Interviewer: The target is a cold-shock domain protein from Prymnesiophyceae algae, possibly just one domain of it: MPPRATIALLLASACQGRPNTATRVADPEPAPSGKCKWFDVQKGFGFIDVENQEQDLFVHQTDIKAKGFRSLAEGEALEFKVSRDAKTNKLKAIEVTGPGGDFVEGAPREPYYDDDGY

The starting binder is a nanobody: DVQLVESGGGLVQPGGSLRLSCAASGRTFRRSDMGWFRQAPGKAREFVVAITTNDYSYDAVSLEGRFTISRDNAKNTVYLQINSLRPEDTAVYYCASQYPRRSGSLSRPGAADYWGQGTLVTVSS

The predicted pose of the binder on its target:
Amino acid sequence: MPPRATIALLLASACQGRPNTATRVADPEPAPSGKCKWFDVQKGFGFIDVENQEQDLFVHQTDIKAKGFRSLAEGEALEFKVSRDAKTNKLKAIEVTGPGGDFVEGAPREPYYDDDGY
Amino acid sequence: DVQLVESGGGLVQPGGSLRLSCAASGRTFRRSDMGWFRQAPGKAREFVVAITTNDYSYDAVSLEGRFTISRDNAKNTVYLQINSLRPEDTAVYYCASQYPRRSGSLSRPGAADYWGQGTLVTVSS
């Protein structure tokens, strides 16, 4: 028996009258999205203006998917997951990417080459 | 329209403490970063500390953590606790906020959209 609200949405329409054991699992929720509100490259953190939410969401540079230096540009579009930070017991963004899971654009910075070659 | 009204300024001795309040009007309070700035005579207005909509705070590094901000959303009020006051802390203190959904940190020049009229803090030596 399908167990959840998704199955309840299918129940009455029981399309062809055959019992259908296919379990439709709706993704728990679409990945939250938003825009970088600001990011402090020196302190390594910033905040995301989350779509359809009143409160901003904390993001730390270690949770950013970037090709090089982990940072965010103000206003860049982001997708992410929400997690609870064990130290602060507050919500934060993790697995932060650009649209479609791409690397983020990152903050503009002065050209600077280090031994890593980026 | 957003209105910000500071209170709690006054004369204090060096080493003392003072608590400032900023009463805000308008429904955008919960959606706006709030912050404190100050302007000493003959100086540019400078950033002191801000609090985000999700209650994180960030301050000016030069102030050595002596300034603590807090927010009471039920009262639409922001507080500034100033500890270990020094004569150089003498200034007019301003409450500030951003337009809702505004990008940018309050610590950046021009990032504040709304200002109070200020409250004077004098640290006598």

Where does it sit?

Designer: On strands carrying the target's Lys37, Trp38, Phe47 and Asp49, and loops carrying Glu54, Asp56 and Glu74. Numbering is sequential along each chain, not an antibody scheme. All structures and binding changes here are computed, not measured. Each variant is compared with the baseline, the best design so far.

Interviewer: Binder Asp33 in CDR1 salt-bridges target Lys37, near the like-charged Asp56. In CDR2, Tyr58 rests on target Trp38; in CDR3, Ser103 grazes target Lys37 and Glu74. Would dropping the D33L, Y58S, S103T variant mean missing a better binder?

Designer: No, predicted binding declines sharply, with no reliable pose. Losing both a salt bridge and an aromatic contact may be responsible.

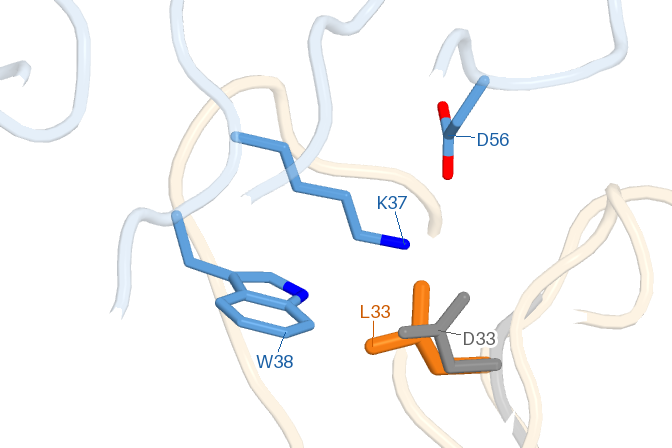
D33L near target Lys37, Trp38 and Asp56, with the old side chain gray, the new orange and target residues blue. Only one of the repeated predictions is pictured each time, with dashes for its possible hydrogen bonds; the description keeps to bonds found in a majority of the models.

Interviewer: Binder Gly104 hydrogen-bonds backbone to backbone with target Lys37, and Ser105 touches target Trp38. Estimate what G104S with S105P does.

Designer: It likely impairs binding severely, and the placement becomes uncertain. Both swaps restrict the backbone, which may spoil that pairing.

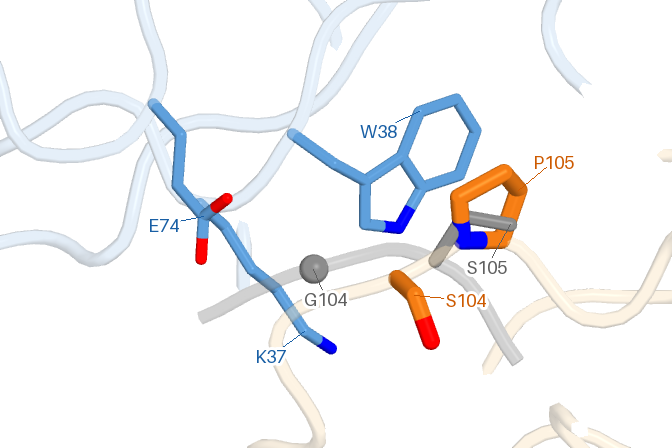
G104S and S105P with target Lys37, Trp38 and Glu74.

Interviewer: Summarise the consequence of Y58F alone, at the ring against target Trp38.

Designer: Essentially unaltered predicted binding, so the baseline stays. Phenylalanine keeps that contact, suggesting the hydroxyl is dispensable. Elsewhere, gains such as a salt bridge from binder Arg31 to target Glu54 accompany losses at binder Thr53 and Asn54.

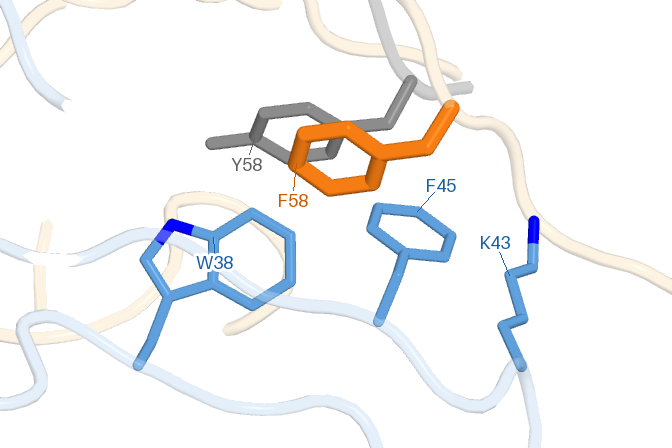
Y58F with target Trp38, Lys43 and Phe45.

Interviewer: Binder Asp33 pairs with target Lys37, Asp55's backbone bonds to target Lys90, and Ser103 hardly makes contact. Identify the impact of D33E, D55Y and S103R.

Designer: Predicted binding strength increases, making this the baseline. Glu33 keeps the salt bridge and adds a hydrogen bond to target Trp38, plausibly through longer reach. Tyr55 keeps the backbone bond. Arg103 lies against target Glu74 and Gly75, though near the positive Lys35. Binder Gln98 and Arg102 also gain hydrogen bonds to target Lys37. No single swap can take the credit.

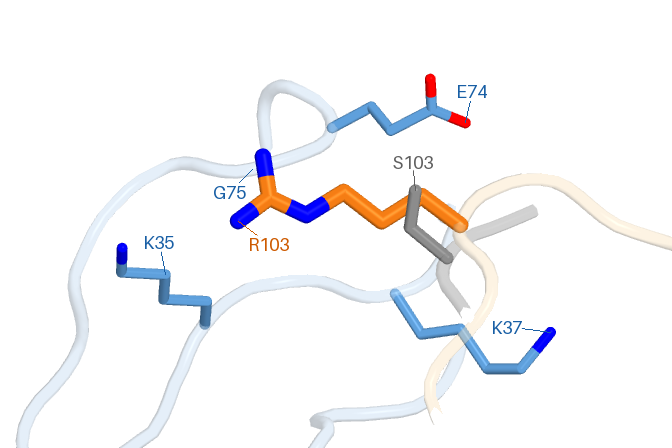
S103R with target Lys35, Lys37, Glu74 and Gly75.

Interviewer: Binder Tyr55 has that backbone bond, and Arg101 salt-bridges target Asp49. Do Y55F and R101H make it stickier?

Designer: Yes, predicted stickier, and both carry forward. His101 hydrogen-bonds to and nestles against target Asp49, while Phe55 only brushes target Gln55 and Lys90. A compact polar ring may suit Asp49, but these contacts don't clearly explain the gain.

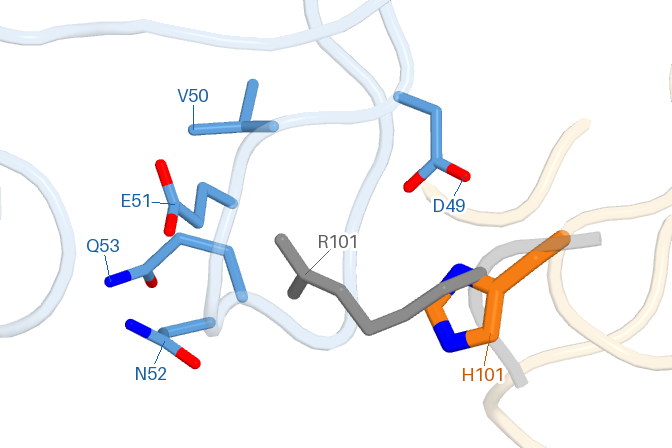
R101H with target Asp49 through Gln53.

Interviewer: Binder Thr52 leans on target Phe47, while Phe55 makes only glancing contact. If I drop T52K with F55I, do I miss an improvement?

Designer: No, expected binding falls steeply, without a credible pose. A long, charged lysine may fit poorly against that aromatic ring.

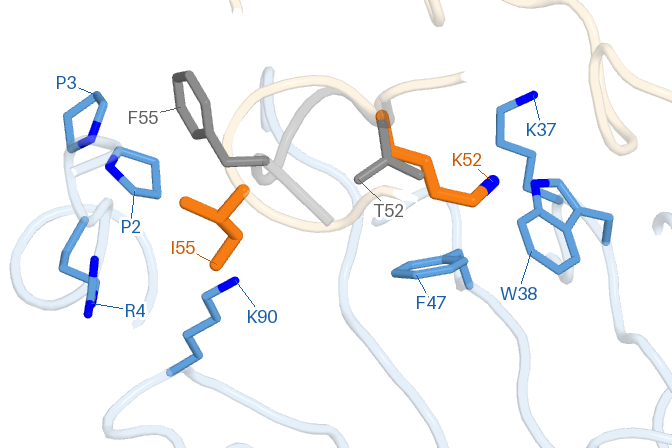
T52K and F55I with target residues including Trp38, Phe47 and Lys90.

Interviewer: Estimate the effect of F55G alone, at that lightly touching CDR2 position.

Designer: It likely impairs binding greatly. Gly55 still skims target Lys90, so contacts explain little. Perhaps glycine leaves the loop too flexible.

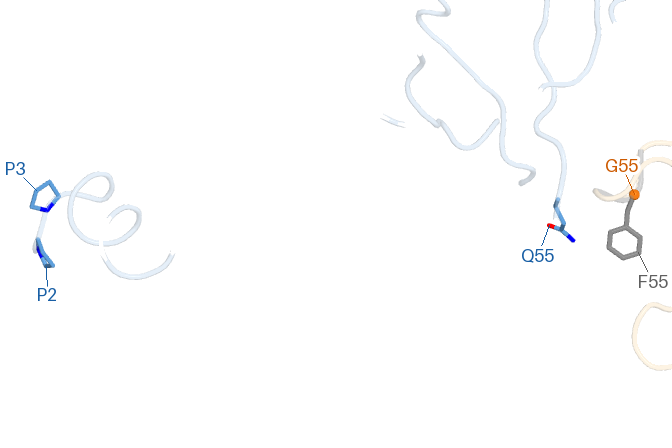
F55G with target Pro2, Pro3 and Gln55.

Interviewer: Binder Thr52 and Tyr58 meet target Phe47 and Trp38, and Asp59 grazes target Lys43. Summarise T52K, Y58D and D59L.

Designer: Greatly reduced predicted binding, with no dependable pose. Putting charges against both aromatic rings is a plausible cause.

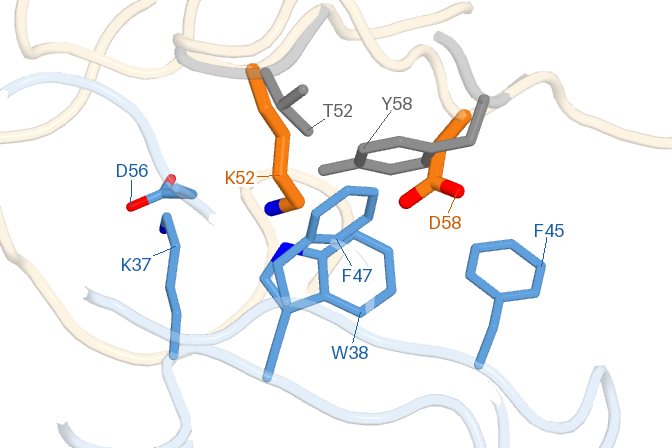
T52K and Y58D with target residues including Trp38, Phe45 and Phe47.

Interviewer: Binder Asn54 touches target Phe47, Gln55 and Asp56, bonding to the last one's backbone. Gly104 and Ser105 meet target Lys37 and Trp38. What is the impact of N54G, G104F and S105Y?

Designer: Computed binding strength decreases sharply, and no convincing pose emerges. Asparagine's side chain is gone, and two large rings may crowd CDR3's close approach.

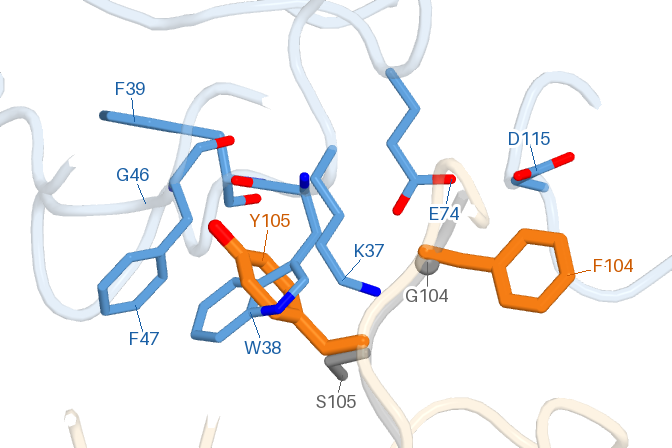
G104F and S105Y with target residues including Lys37, Trp38 and Phe47.

Interviewer: Binder Arg108 in CDR3 salt-bridges target Glu74. Is R108K stickier?

Designer: No, about equally sticky in the prediction, so arginine stays. Lysine keeps the bridge, and binder Arg103 gains one to target Asp49. Either positive side chain seems to serve.

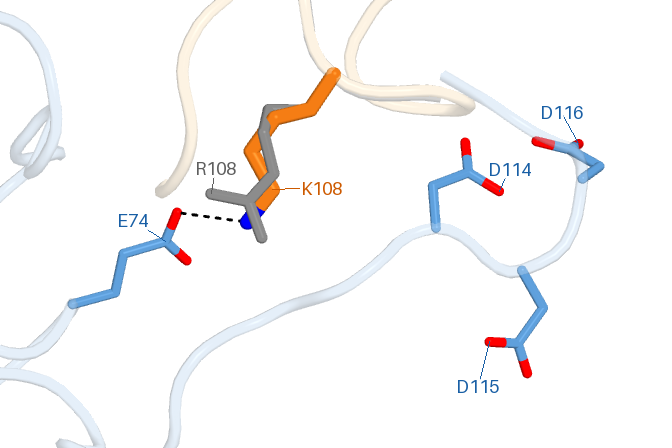
R108K with target Glu74 and Asp114 through Asp116.

Interviewer: Binder Ser105 sits against target Trp38. Would dropping S105A mean missing a better binder?

Designer: Yes, keep it; it is predicted to bind better and becomes the baseline. Alanine holds the same contact. Probably a small nonpolar methyl suits the indole ring better than a hydroxyl does.

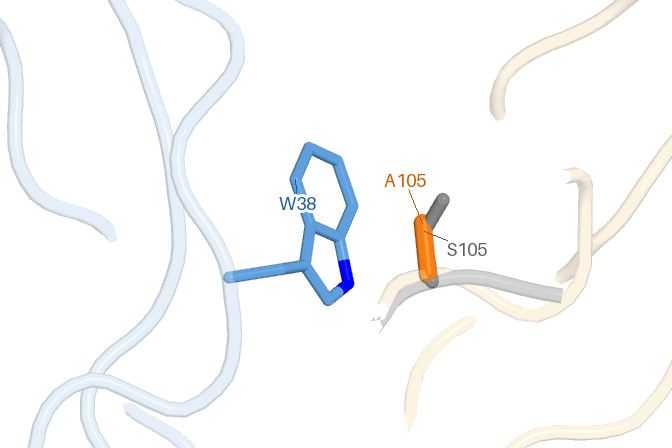
S105A with target Trp38.

Interviewer: Binder His101 bonds to target Asp49, and Arg103 lies on target Gly75, near Lys35. Your estimate for H101Y with R103E?

Designer: Likely a severe impairment, with the pose unresolved. Tyrosine may be too large, or glutamate may be repelled by the target's Asp49 and Glu74.

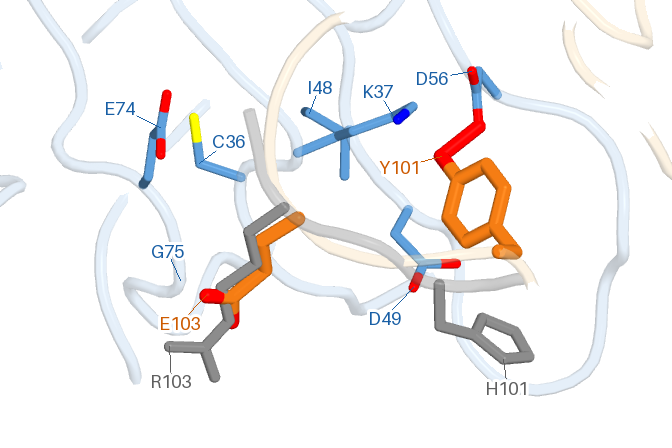
H101Y and R103E with target residues including Asp49, Glu74 and Gly75.

Interviewer: Binder Arg30 in CDR1 salt-bridges target Glu54, while His101 and Ala105 meet target Asp49 and Trp38. Summarise R30S, H101R and A105S.

Designer: Much reduced predicted binding. Ser30 scarcely reaches Glu54, Arg101 regains its salt bridge and Ser105 keeps its contact. Losing the CDR1 charge pair probably compounds undoing the favorable alanine swap.

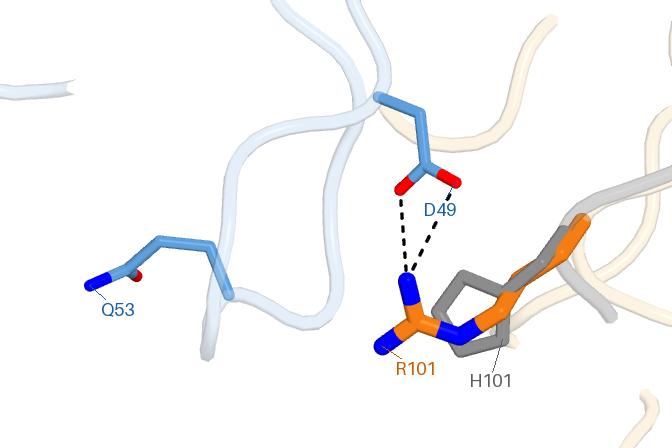
H101R with target Asp49 and Gln53.

Interviewer: Binder Glu33 holds target Lys37 and Trp38, and Thr52 and Asn54 both touch target Phe47. Identify the impact of E33T, T52S and N54R.

Designer: Predicted strength drops heavily, leaving no trustworthy pose. Threonine cannot form the salt bridge, and arginine may overfill asparagine's place.

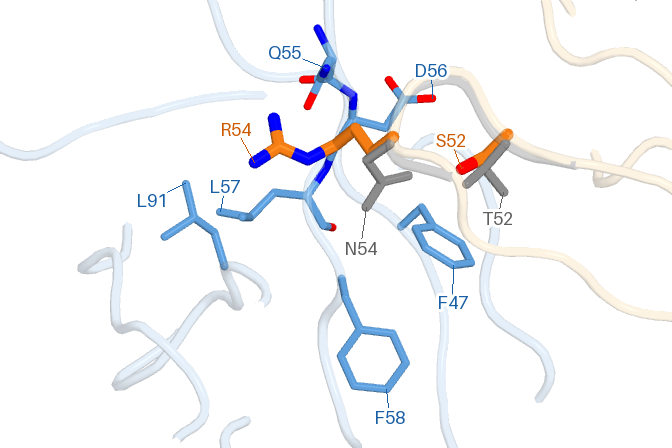
T52S and N54R with target residues including Phe47, Gln55 and Asp56.

Interviewer: Binder Arg31 lies against target Glu54. Does R31F make it stickier?

Designer: No, far less sticky in the model. Phenylalanine still touches Glu54, so the contacts alone don't explain it. Positive charge may matter beside that acidic loop.

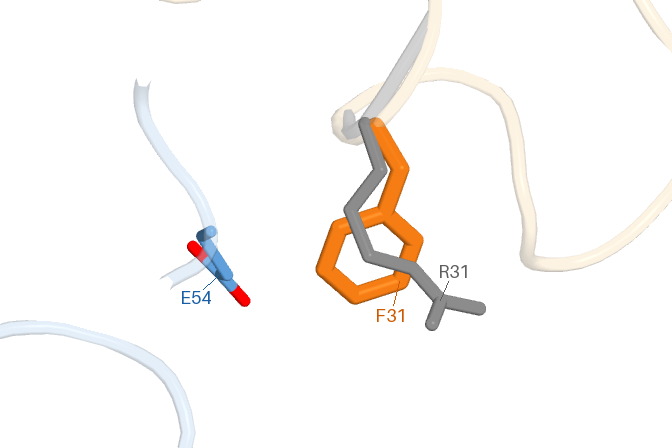
R31F with target Glu54.

Interviewer: Back to binder His101 at target Asp49 and Arg103 at target Gly75. Would I lose a better binder by dropping H101G with R103F?

Designer: No, predicted binding declines steeply, and the placement is unreliable. Removing histidine's hydrogen bond and arginine's charge together may leave the nearby target acids poorly matched.

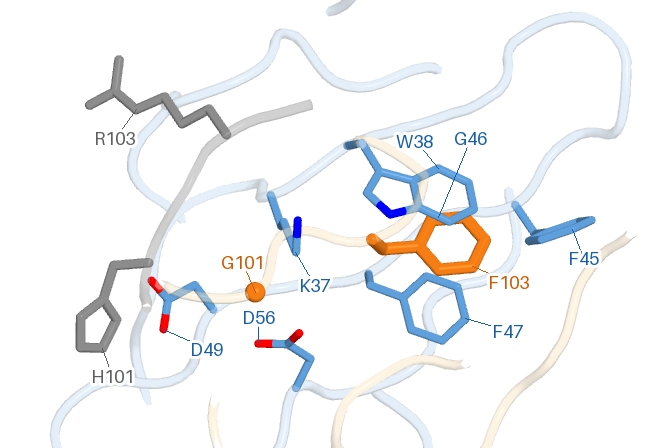
H101G and R103F with target residues including Lys37, Phe47 and Asp49.

Interviewer: Binder Arg31 touches target Glu54, and Tyr58 touches target Trp38. Estimate R31D with Y58R.

Designer: Binding likely suffers badly, with no settled pose. Aspartate would put like charges together, and arginine removes an aromatic partner; either could be responsible.

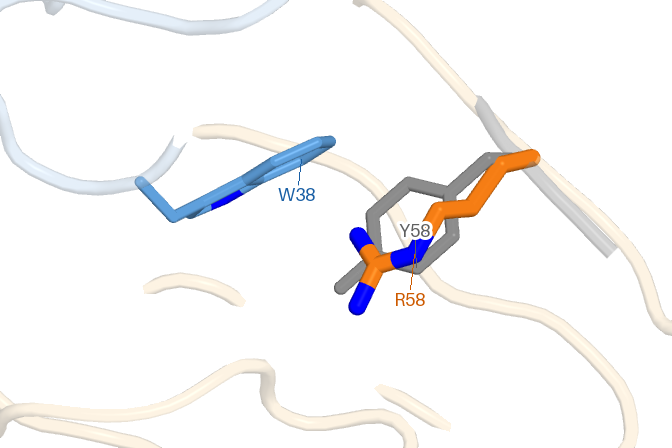
Y58R with target Trp38.

Interviewer: Binder Gln98 in CDR3 hydrogen-bonds to target Lys37. Summarise Q98A.

Designer: Greatly reduced predicted binding. Alanine makes no lasting contact, and Lys37 also loses its salt bridge to binder Glu33 and hydrogen bonds to the backbones of Arg102 and Gly104. Glutamine seems to hold the lysine in place for those partners.

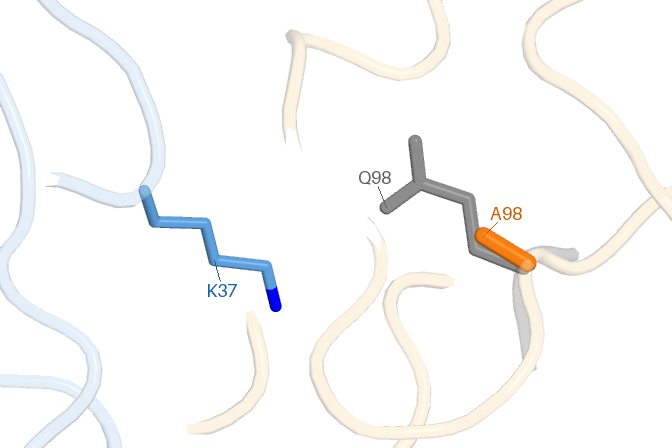
Q98A with target Lys37.

Interviewer: Which design comes out best overall?

Designer: The one carrying D33E, D55F, R101H, S103R and S105A. It is predicted to bind far better than the start, with a confidently modelled interface: DVQLVESGGGLVQPGGSLRLSCAASGRTFRRSEMGWFRQAPGKAREFVVAITTNFYSYDAVSLEGRFTISRDNAKNTVYLQINSLRPEDTAVYYCASQYPHRRGALSRPGAADYWGQGTLVTVSS

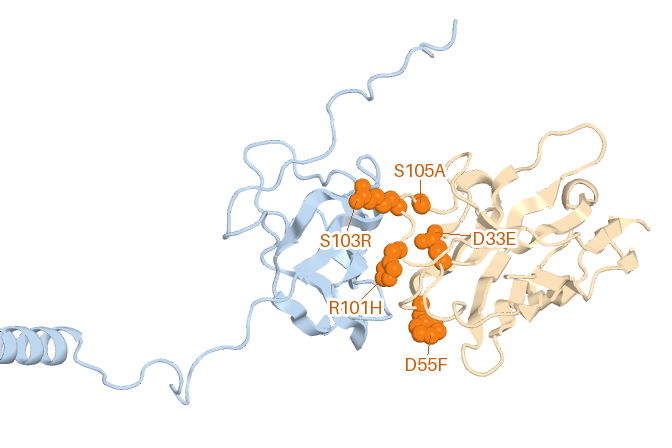
The final complex, target pale blue and binder pale orange, with side chains that differ from the start as orange spheres.

Interviewer: So what does this target want?

Designer: The predictions favor surrounding target Lys37 with the binder's Glu33, Gln98 and the backbone at Arg102 and Gly104. Against target Trp38, they favor a small alanine at binder position 105 and tyrosine or phenylalanine at 58. Binder Thr52, Asn54 and Tyr56 cover target Phe47, while Thr53 and Asn54 hydrogen-bond to target Asp56.

The target's acids appear to want positive or hydrogen-bonding partners: binder Arg30 and Arg31 at Glu54, His101 at Asp49, and arginine or lysine at 108 for Glu74.

The predictions argue against glycine at binder position 55, phenylalanine at 31 and alanine at 98. Less certainly, because those swaps come in groups, they disfavor bulk at 104 and 105, charges at 52 and 58, and acids at 31 and 103.